# An antibody Fv against a DUF306 domain-containing protein

A loop tryptophan was the most distinctive residue of this site on the DUF306 domain-containing protein from Rhodobacterales. Around it lay proline, methionine and several charged side chains.

Target sequence: MKFLLASLAFALSLSACQKDETISGVSGPDDQWLLVRMNDVPVETPITLTFPETGRLAGQAPCNSYFGEQTAPLPWFETGAVGATRRACPEMELEGRYFKAFSEMSMIERKGDTLLLSNDSGGELEYRLQ

Starting Fv: VH: QVQLVQSGAEVKKPGESVKVSCKASGYTFRMPLAHWVRQAPGQGLEWMGWIMVFSGDAQYNEKFKGRVTITADKSTSTAYMELSSLRSEDTAVYYCARGAPSLAYWGQGTTVTVSS VL: DIQMTQSPSSLSASVGDRVTITCKASQNINKYLAWYQQKPGKAPKLLISSNNKLQSGVPSRFSGSGSGTDFTLTISSLQPEDFATYFCQQSYSIPFTFGQGTKVEIK

A model of the two together, with the target as the first chain:
Amino acid sequence: MKFLLASLAFALSLSACQKDETISGVSGPDDQWLLVRMNDVPVETPITLTFPETGRLAGQAPCNSYFGEQTAPLPWFETGAVGATRRACPEMELEGRYFKAFSEMSMIERKGDTLLLSNDSGGELEYRLQ
Amino acid sequence: QVQLVQSGAEVKKPGESVKVSCKASGYTFRMPLAHWVRQAPGQGLEWMGWIMVFSGDAQYNEKFKGRVTITADKSTSTAYMELSSLRSEDTAVYYCARGAPSLAYWGQGTTVTVSS
Amino acid sequence: DIQMTQSPSSLSASVGDRVTITCKASQNINKYLAWYQQKPGKAPKLLISSNNKLQSGVPSRFSGSGSGTDFTLTISSLQPEDFATYFCQQSYSIPFTFGQGTKVEIK
């Protein structure tokens, strides 16, 4: 069983020599990122970000789930149109601030269990791997 | 708003090293990428590498293969580029630049002359 | 490495002329293309980012177009201060690479 998995993994590695140049090349579909800081402010309301497949992003904002494309090569980050469900909830103001900040990010980097989105205006969104 | 001020001109001999500094002022070190670009006399522009100022992670043009080191000091908003084992073809103006994904702000340039 | 090829290497033009400079990438670089202006003895100045986004303070006579591998900088009505060398640059992947430059001279 171990050797069969190793053989499959080796073959998949050879097939995947066409590198995924996007964030999904360094953040797999099972990695869930929890927002811990927006600029200098800690965030305690659960907000998540995932990269479920090449060219895609998804997550849970305070009130709504969201999804979109992420096709920019690393280290660039660029959201296109972000789709979201349309629920109202008490945290709508925080959700609005999150989506505004999220749309303004231009770089993404992973360092261990930390994911950082940033831009040239000093904006930052810091996430932790769950 | 961002002003990038580089260290002064240098005259070097082959085999020596040079270290150029680039201090950001005005708006501070909020821009996450610091680049180094050089231009030989009468020639085009050549990207040497960058550093992600907050993490300290640097990446380099393989052309310089182990001869270039880019560092940053966040407390002084200063980036550095050191080029070792200098050759006459390293004679150039060396620019620091900031911005992502494009180089929106440029230093004034530092002339490095390598002559035997 | 991604090769960036500019055309022409130089051109002569008169004030008021429409000037077109092209840049071709050796592979698809999406919109990750910038244009710079450089005058003798000065650092380059960013004109256009992400193919077609005009930088703040740059006159609207400058525009960028194209995508993928073929890109164009247009100066709609050349002014005396526009006589300079122009460079394209890809920022799709490292090493970032520049075109060889296009010198725009007075006719």
């Amino acid at each position: 069983m171990k050797f069969l998995l190793a053989s499959l993994a080796f073959a998949l590695s050879l097939s995947a020599c066409q590198k995924d140049e996007t964030i999904s090349g360094v953040s797999g579909p099972d990695d869930q990122w929890l927002l811990v800081r927006m600029n200098d402010v800690p965030v305690e309301t659960p907000i998540t970000l995932t990269f479920p497949e090449t060219g895609r992003l998804a997550g849970q904002a305070p009130c709504n789930s969201y999804f979109g494309e992420q096709t920019a090569p690393l280290p660039w980050f660029e959201t296109g149109a972000v789709g979201a469900t349309r629920r109202a909830c008490p945290e709508m103001e925080l959700e609005g601030r999150y989506f505004k900040a999220f749309s303004e990010m231009s770089m993404i980097e992973r360092k261990g269990d930390t994911l950082l989105l940033s831009n040239d205006s000093g904006g930052e969104l810091e996430y932790r791997l769950q | 708003q961002v002003q990038l001020v580089q260290s002064g001109a240098e005259v070097k001999k082959p085999g020596e090293s040079v270290k150029v500094s680039c201090k950001a002022s005005g708006y501070t070190f909020r821009m996450p990428l610091a680049h180094w670009v050089r231009q030989a006399p009468g020639q085009g522009l050549e990207w040497m590498g960058w550093i992600m100022v907050f993490s300290g992670d640097a990446q380099y043009n393989e052309k310089f293969k182990g001869r270039v080191t880019i560092t940053a000091d966040k407390s002084t908003s200063t980036a550095y580029m050191e080029l070792s084992s200098l050759r006459s073809e390293d004679t150039a103006v060396y620019y620091c630049a900031r911005g992502a994904p494009s180089l929106a702000y440029w230093g004034q340039g530092t002339t490095v002359t390598v002559s035997s | 490495d991604i090769q960036m090829t500019q055309s022409p290497s130089s051109l002569s033009a008169s004030v008021g002329d429409r000037v077109t400079i092209t840049c071709k990438a050796s592979q698809n670089i999406n919109k990750y293309l910038a244009w710079y202006q450089q005058k003798p003895g000065k650092a380059p100045k960013l004109l256009i980012s992400s193919n077609n986004k005009l930088q703040s303070g740059v006159p609207s006579r400058f525009s960028g177009s194209g995508s993928g591998t073929d890109f164009t900088l247009t100066i709609s009505s050349l002014q005396p201060e526009d006589f300079a060398t122009y460079f394209c640059q890809q920022s799709y992947s490292i090493p970032f690479t520049f075109g060889q430059g296009t010198k725009v001279e007075i006719k």

All structures and binding changes described here were predicted by computation, and none was observed experimentally. Binder residues are marked HC (heavy chain) or LC (light chain), and unmarked residues belong to the target. Numbering runs sequentially along each chain, following no antibody scheme.

## LC Tyr32 to Asn

Changing LC Tyr32 to Asn in CDR-L1 sharply decreased predicted affinity relative to the starting design. The ring had rested against Pro73 and Trp76, whereas the short amide found no stable partner. The neighbouring salt bridge from LC Lys31 to Glu78 also disappeared.

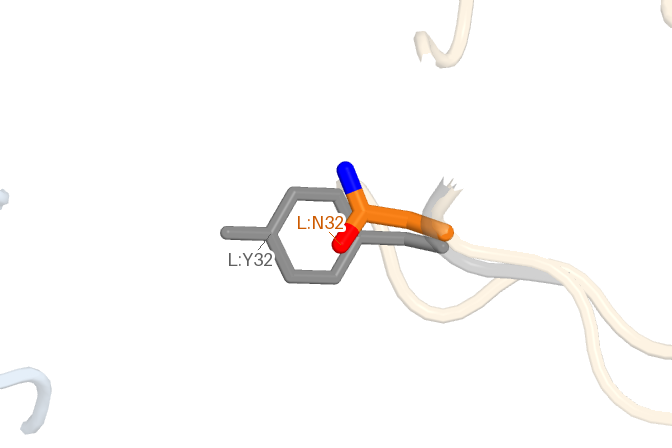
LC Tyr32 to Asn, with the old side chain (gray) overlaid on the new (orange) and no target residue (blue in other close-ups) near enough to draw. Dashes in these pictures mark polar contacts in a single prediction; only those that persist from model to model count as bonds in the text.

## HC Gly99 to Asn

The HC Gly99 to Asn mutant, in CDR-H3, came out far behind in the prediction. Glycine had only grazed Asp120. Asparagine packed and hydrogen-bonded there, but HC Met31 lost its own contact with Asp120, so the new side chain may have crowded this spot.

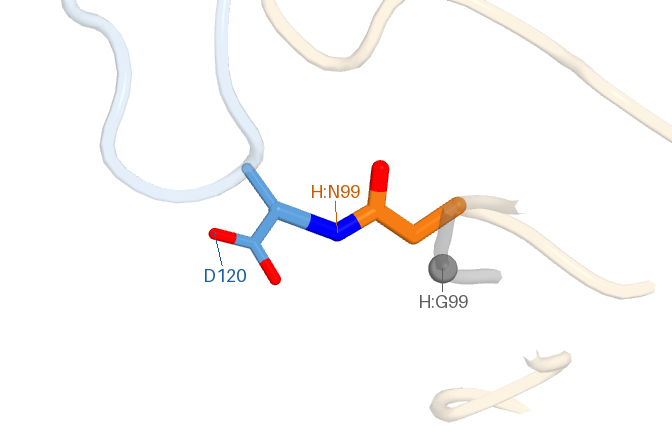
HC Gly99 to Asn beside target Asp120.

## HC Arg30 to Lys, Ser55 to Asp and Pro101 to Ser; LC Tyr32 to Asn

Combining HC Arg30 to Lys, HC Ser55 to Asp, HC Pro101 to Ser and LC Tyr32 to Asn made the Fv much less likely to bind, by the model. The original residues had engaged Gly122, Glu109, Lys111, Trp76 and Pro73. The mutant could not be placed reliably, so its contacts were unknown, although the LC substitution had already been costly alone.

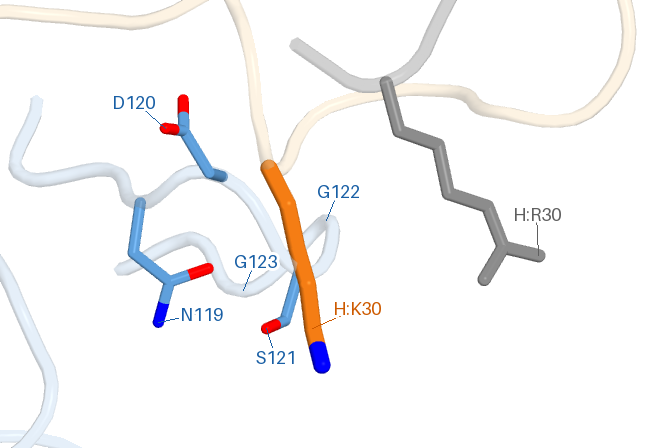
HC Arg30 to Lys, overlaid on the earlier pose, near target Asn119 through Gly123.

## HC Arg30 to Tyr

With HC Arg30 to Tyr in CDR-H1, computed binding was essentially unchanged, and the starting design remained the current lead. Both side chains lay against Gly122, suggesting that this contact needed no positive charge.

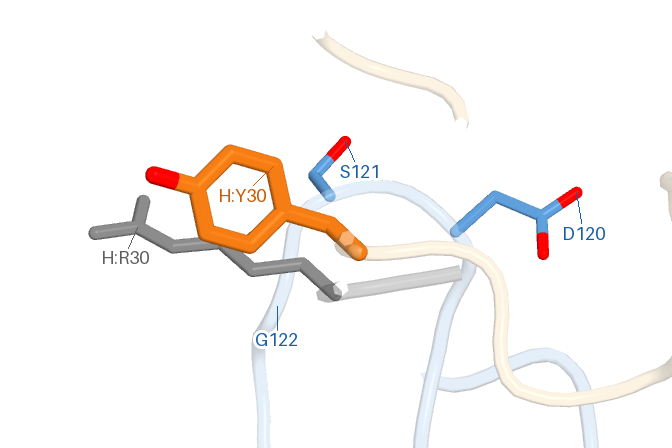
HC Arg30 to Tyr near target Asp120, Ser121 and Gly122.

## HC Leu33 to Phe

HC Leu33 to Phe, also in CDR-H1, was expected to hurt badly. Leucine had nestled against Trp76 and Met107, while phenylalanine only brushed Asp120, which HC Met31 no longer contacted. The rigid ring was probably too bulky for that hydrophobic space.

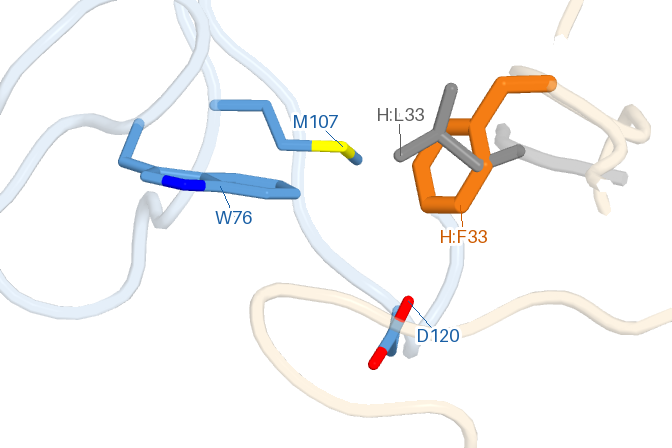
HC Leu33 to Phe with target Trp76, Met107 and Asp120.

## HC Ala104 to Ile

Replacing HC Ala104 with Ile in CDR-H3 increased predicted affinity, and this mutant became the current lead. Alanine had made no lasting contact, but isoleucine reached Asp120. HC Pro32 also gained packing against Ser118, and HC Ala100 a backbone hydrogen bond with Ser106. Such additions apparently outweighed the Trp76 contacts lost by HC Leu33, HC Trp50 and HC Ala100.

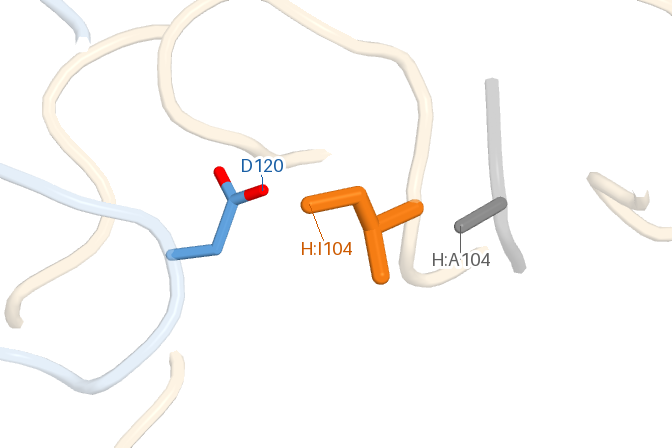
HC Ala104 to Ile beside target Asp120.

## LC Tyr32 to Asn, alongside HC Ile104

When LC Tyr32 to Asn was made in the current lead, computed binding again went down steeply. Here tyrosine had covered Ala72, Pro73 and Trp76 and hydrogen-bonded to Glu78. Asparagine kept none of this, and the Fv shifted, suggesting that the ring helped to set its orientation.

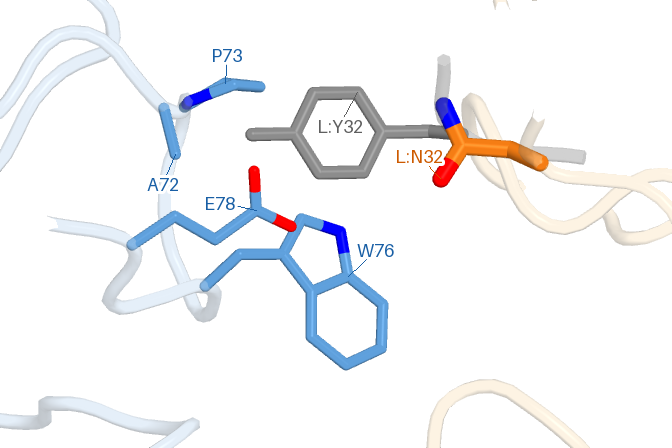
LC Tyr32 to Asn with target Ala72, Pro73, Trp76 and Glu78.

## HC Pro101 to Arg

HC Pro101 to Arg, in CDR-H3, came out ahead in the prediction and was carried forward. Proline had contacted Pro75, Trp76 and Met107. In a shifted pose, arginine still lay against Trp76 and added a salt bridge to Glu78, while HC Trp50 returned to Trp76. A long aliphatic stem with a positive tip plausibly suited an indole next to an acid.

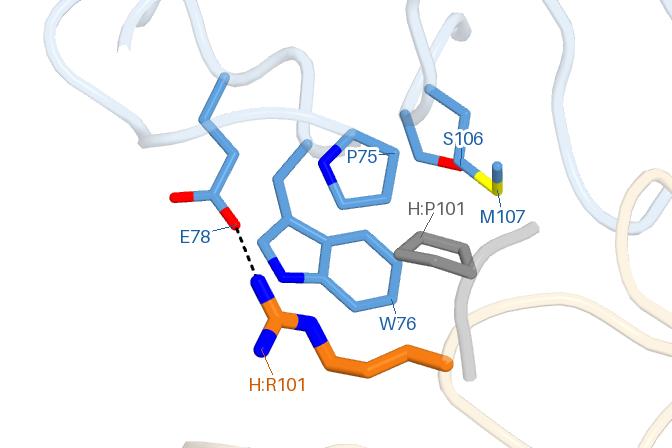
HC Pro101 to Arg with target Pro75, Trp76, Glu78 and Met107.

## HC Phe54 to Glu

Substituting Glu for HC Phe54 in CDR-H2 caused a large drop in predicted affinity. The ring had spanned the strand residues Glu109, Lys111, Thr114 and Leu116. Glutamate offered only a salt bridge to Lys111, probably too little to repay the lost packing.

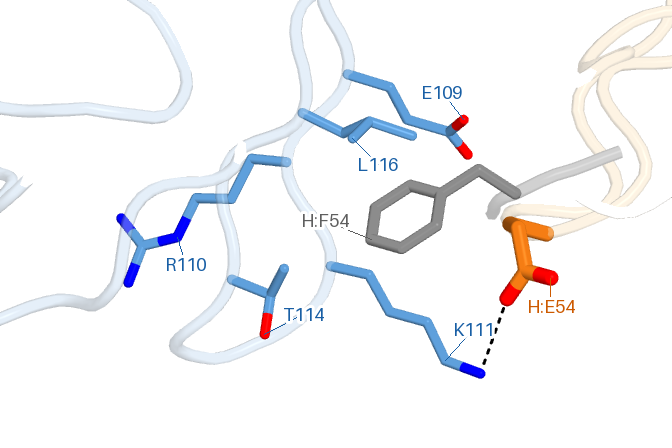
HC Phe54 to Glu with target Glu109, Lys111, Thr114 and Leu116.

## HC Phe54 to Pro, Ser55 to Lys and Arg101 to Thr; LC Phe96 to Leu

The mutant carrying HC Phe54 to Pro, HC Ser55 to Lys, HC Arg101 to Thr and LC Phe96 to Leu fell far behind the current lead in the prediction. The replaced residues had supplied strand packing, hydrogen bonds to Glu109, a salt bridge to Glu78 and contacts with Trp76. No trustworthy complex emerged, and the blame could not be apportioned.

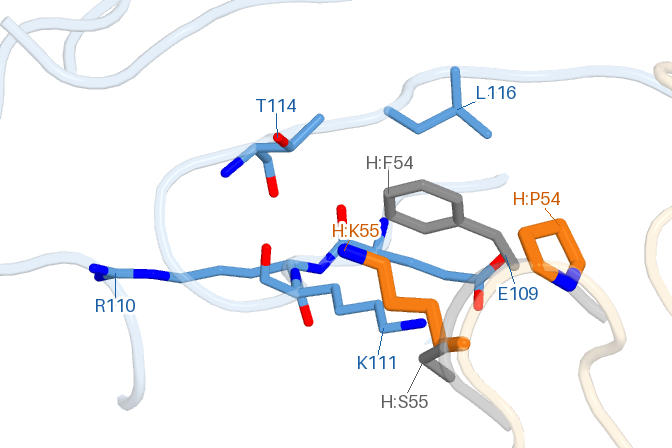
HC Phe54 to Pro and HC Ser55 to Lys, overlaid on the earlier pose, near target Glu109, Lys111 and Leu116.

## HC Arg30 to Asn, Met52 to Trp, Phe54 to Trp and Ser55 to His

Together, HC Arg30 to Asn, HC Met52 to Trp, HC Phe54 to Trp and HC Ser55 to His were expected to hurt severely. In the current lead, HC Arg30 paired with Asp40, HC Met52 touched Pro75, and the other two residues engaged the strands around Glu109. The larger rings may have overfilled CDR-H2, but the modelled placement was too uncertain to tell.

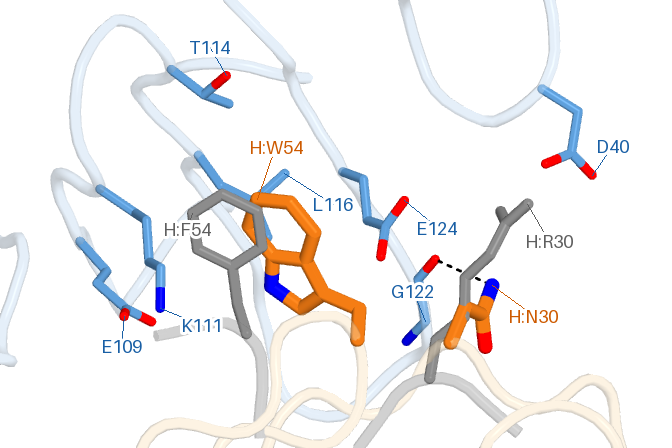
HC Arg30 to Asn and HC Phe54 to Trp with target Asp40, Glu109, Lys111, Leu116 and Glu124.

## HC Phe54 to Val

HC Phe54 to Val sent computed binding far down. Valine scarcely reached Lys111 and Leu116, and HC Ser55 lost its backbone hydrogen bond with Glu109. New CDR-H3 contacts with Met107 and Asp120 did not compensate. Taken with the glutamate mutant, this suggested that the position needed breadth as well as hydrophobicity.

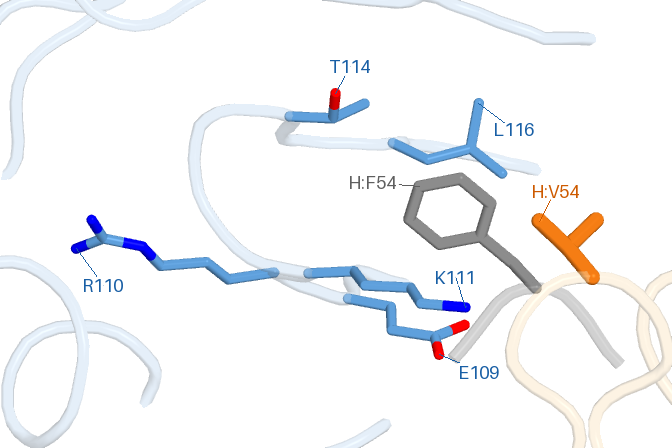
HC Phe54 to Val with target Glu109, Lys111, Thr114 and Leu116.

## HC Leu33 to Ile, Met52 to Leu, Ser55 to Thr and Ala100 to Gly

With HC Leu33 to Ile, HC Met52 to Leu, HC Ser55 to Thr and HC Ala100 to Gly, the Fv was more likely to bind, by the model, and all four entered the current lead. HC Ile33 preserved the contacts with Trp76 and Met107. HC Leu52 kept Pro75 and added Glu109, while HC Thr55 hydrogen-bonded to Glu109 and traded a backbone bond for packing there. HC Gly100 largely gave up alanine's contact with Asp120. A closer fit around Glu109 may have helped, but no substitution was tested alone.

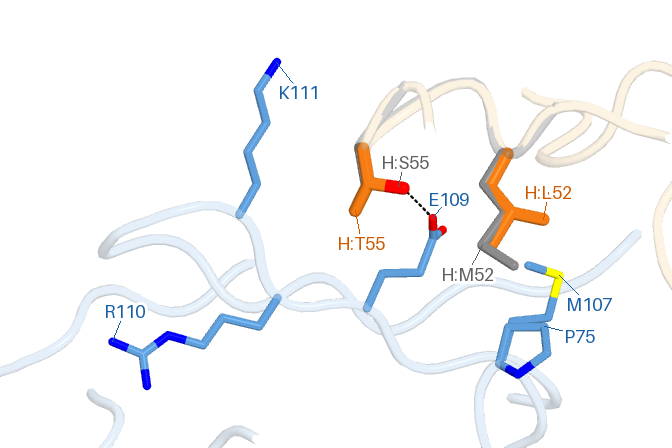
HC Ser55 to Thr and HC Met52 to Leu with target Pro75, Met107, Glu109 and Lys111.

## HC Pro32 to Gln

Changing HC Pro32 to Gln in CDR-H1 decreased predicted affinity. Proline had sat against Met107 and Asn119, whereas glutamine merely skimmed Asn119 and Asp120. The Fv moved, and HC Arg30 exchanged its Asp40 salt bridge for one with Glu126. Proline's rigidity may have held the loop in register.

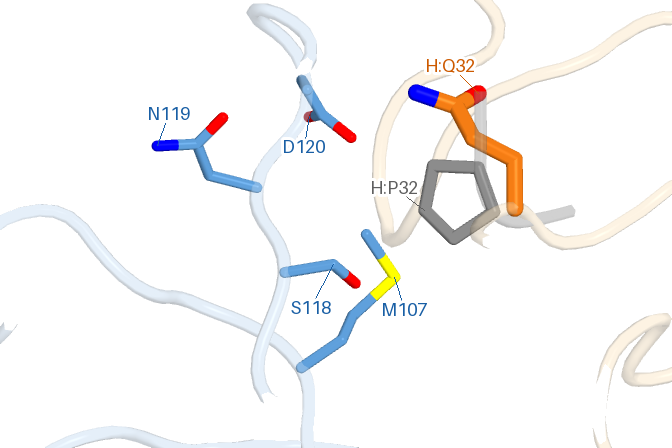
HC Pro32 to Gln with target Met107, Ser118, Asn119 and Asp120.

## HC Ser102 to Asp

HC Ser102 to Asp, in CDR-H3, came out about level in the prediction and was not retained. Serine had hardly contacted Asp120. Aspartate put a like charge near it, and LC Phe96 lost contact with Trp76, so the contacts did not explain the neutral result.

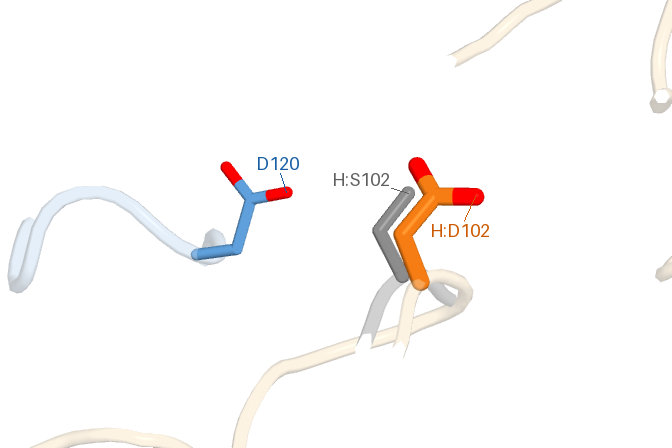
HC Ser102 to Asp near target Asp120.

## The resulting design and what the target favored

The best design came out far ahead of the start in the prediction. It carried HC Ile33, HC Leu52, HC Thr55, HC Gly100, HC Arg101 and HC Ile104, with the LC unchanged.

Final Fv: VH: QVQLVQSGAEVKKPGESVKVSCKASGYTFRMPIAHWVRQAPGQGLEWMGWILVFTGDAQYNEKFKGRVTITADKSTSTAYMELSSLRSEDTAVYYCARGGRSLIYWGQGTTVTVSS VL: DIQMTQSPSSLSASVGDRVTITCKASQNINKYLAWYQQKPGKAPKLLISSNNKLQSGVPSRFSGSGSGTDFTLTISSLQPEDFATYFCQQSYSIPFTFGQGTKVEIK

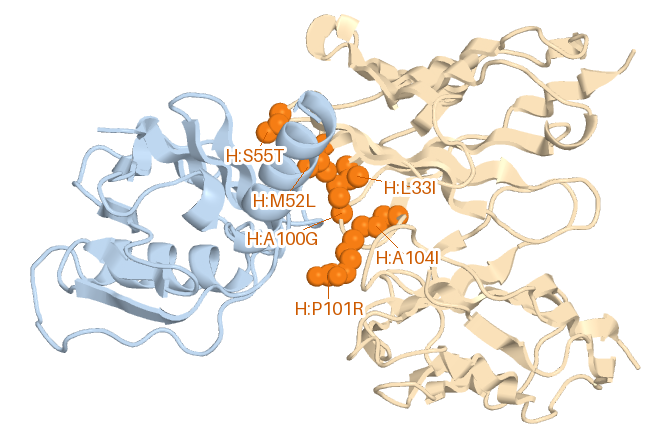
The final complex, with the target pale blue, the binder pale orange and the substituted side chains as orange spheres.

The predictions favored surrounding Trp76 with an aliphatic residue at HC 33, the rings of HC Trp50 and LC Phe96, and an arginine at HC 101 that also reached Glu78, the hydrogen-bond partner of LC Tyr32. On the strands, they favored phenylalanine at HC 54, flanked by a medium-sized hydrophobic residue at HC 52 and a small hydroxyl side chain at HC 55 for Glu109. Near Asn119 and Asp120, they preferred proline at HC 32, glycine at HC 99 and isoleucine at HC 104.

They argued against shrinking LC Tyr32 or HC Phe54, putting a ring at HC 33, or making several drastic interface substitutions at once. A new polar contact was no guarantee of better predicted binding: those at HC 54 and HC 99 came with lost packing and fared poorly, whereas HC Arg101 gained its salt bridge while staying against Trp76.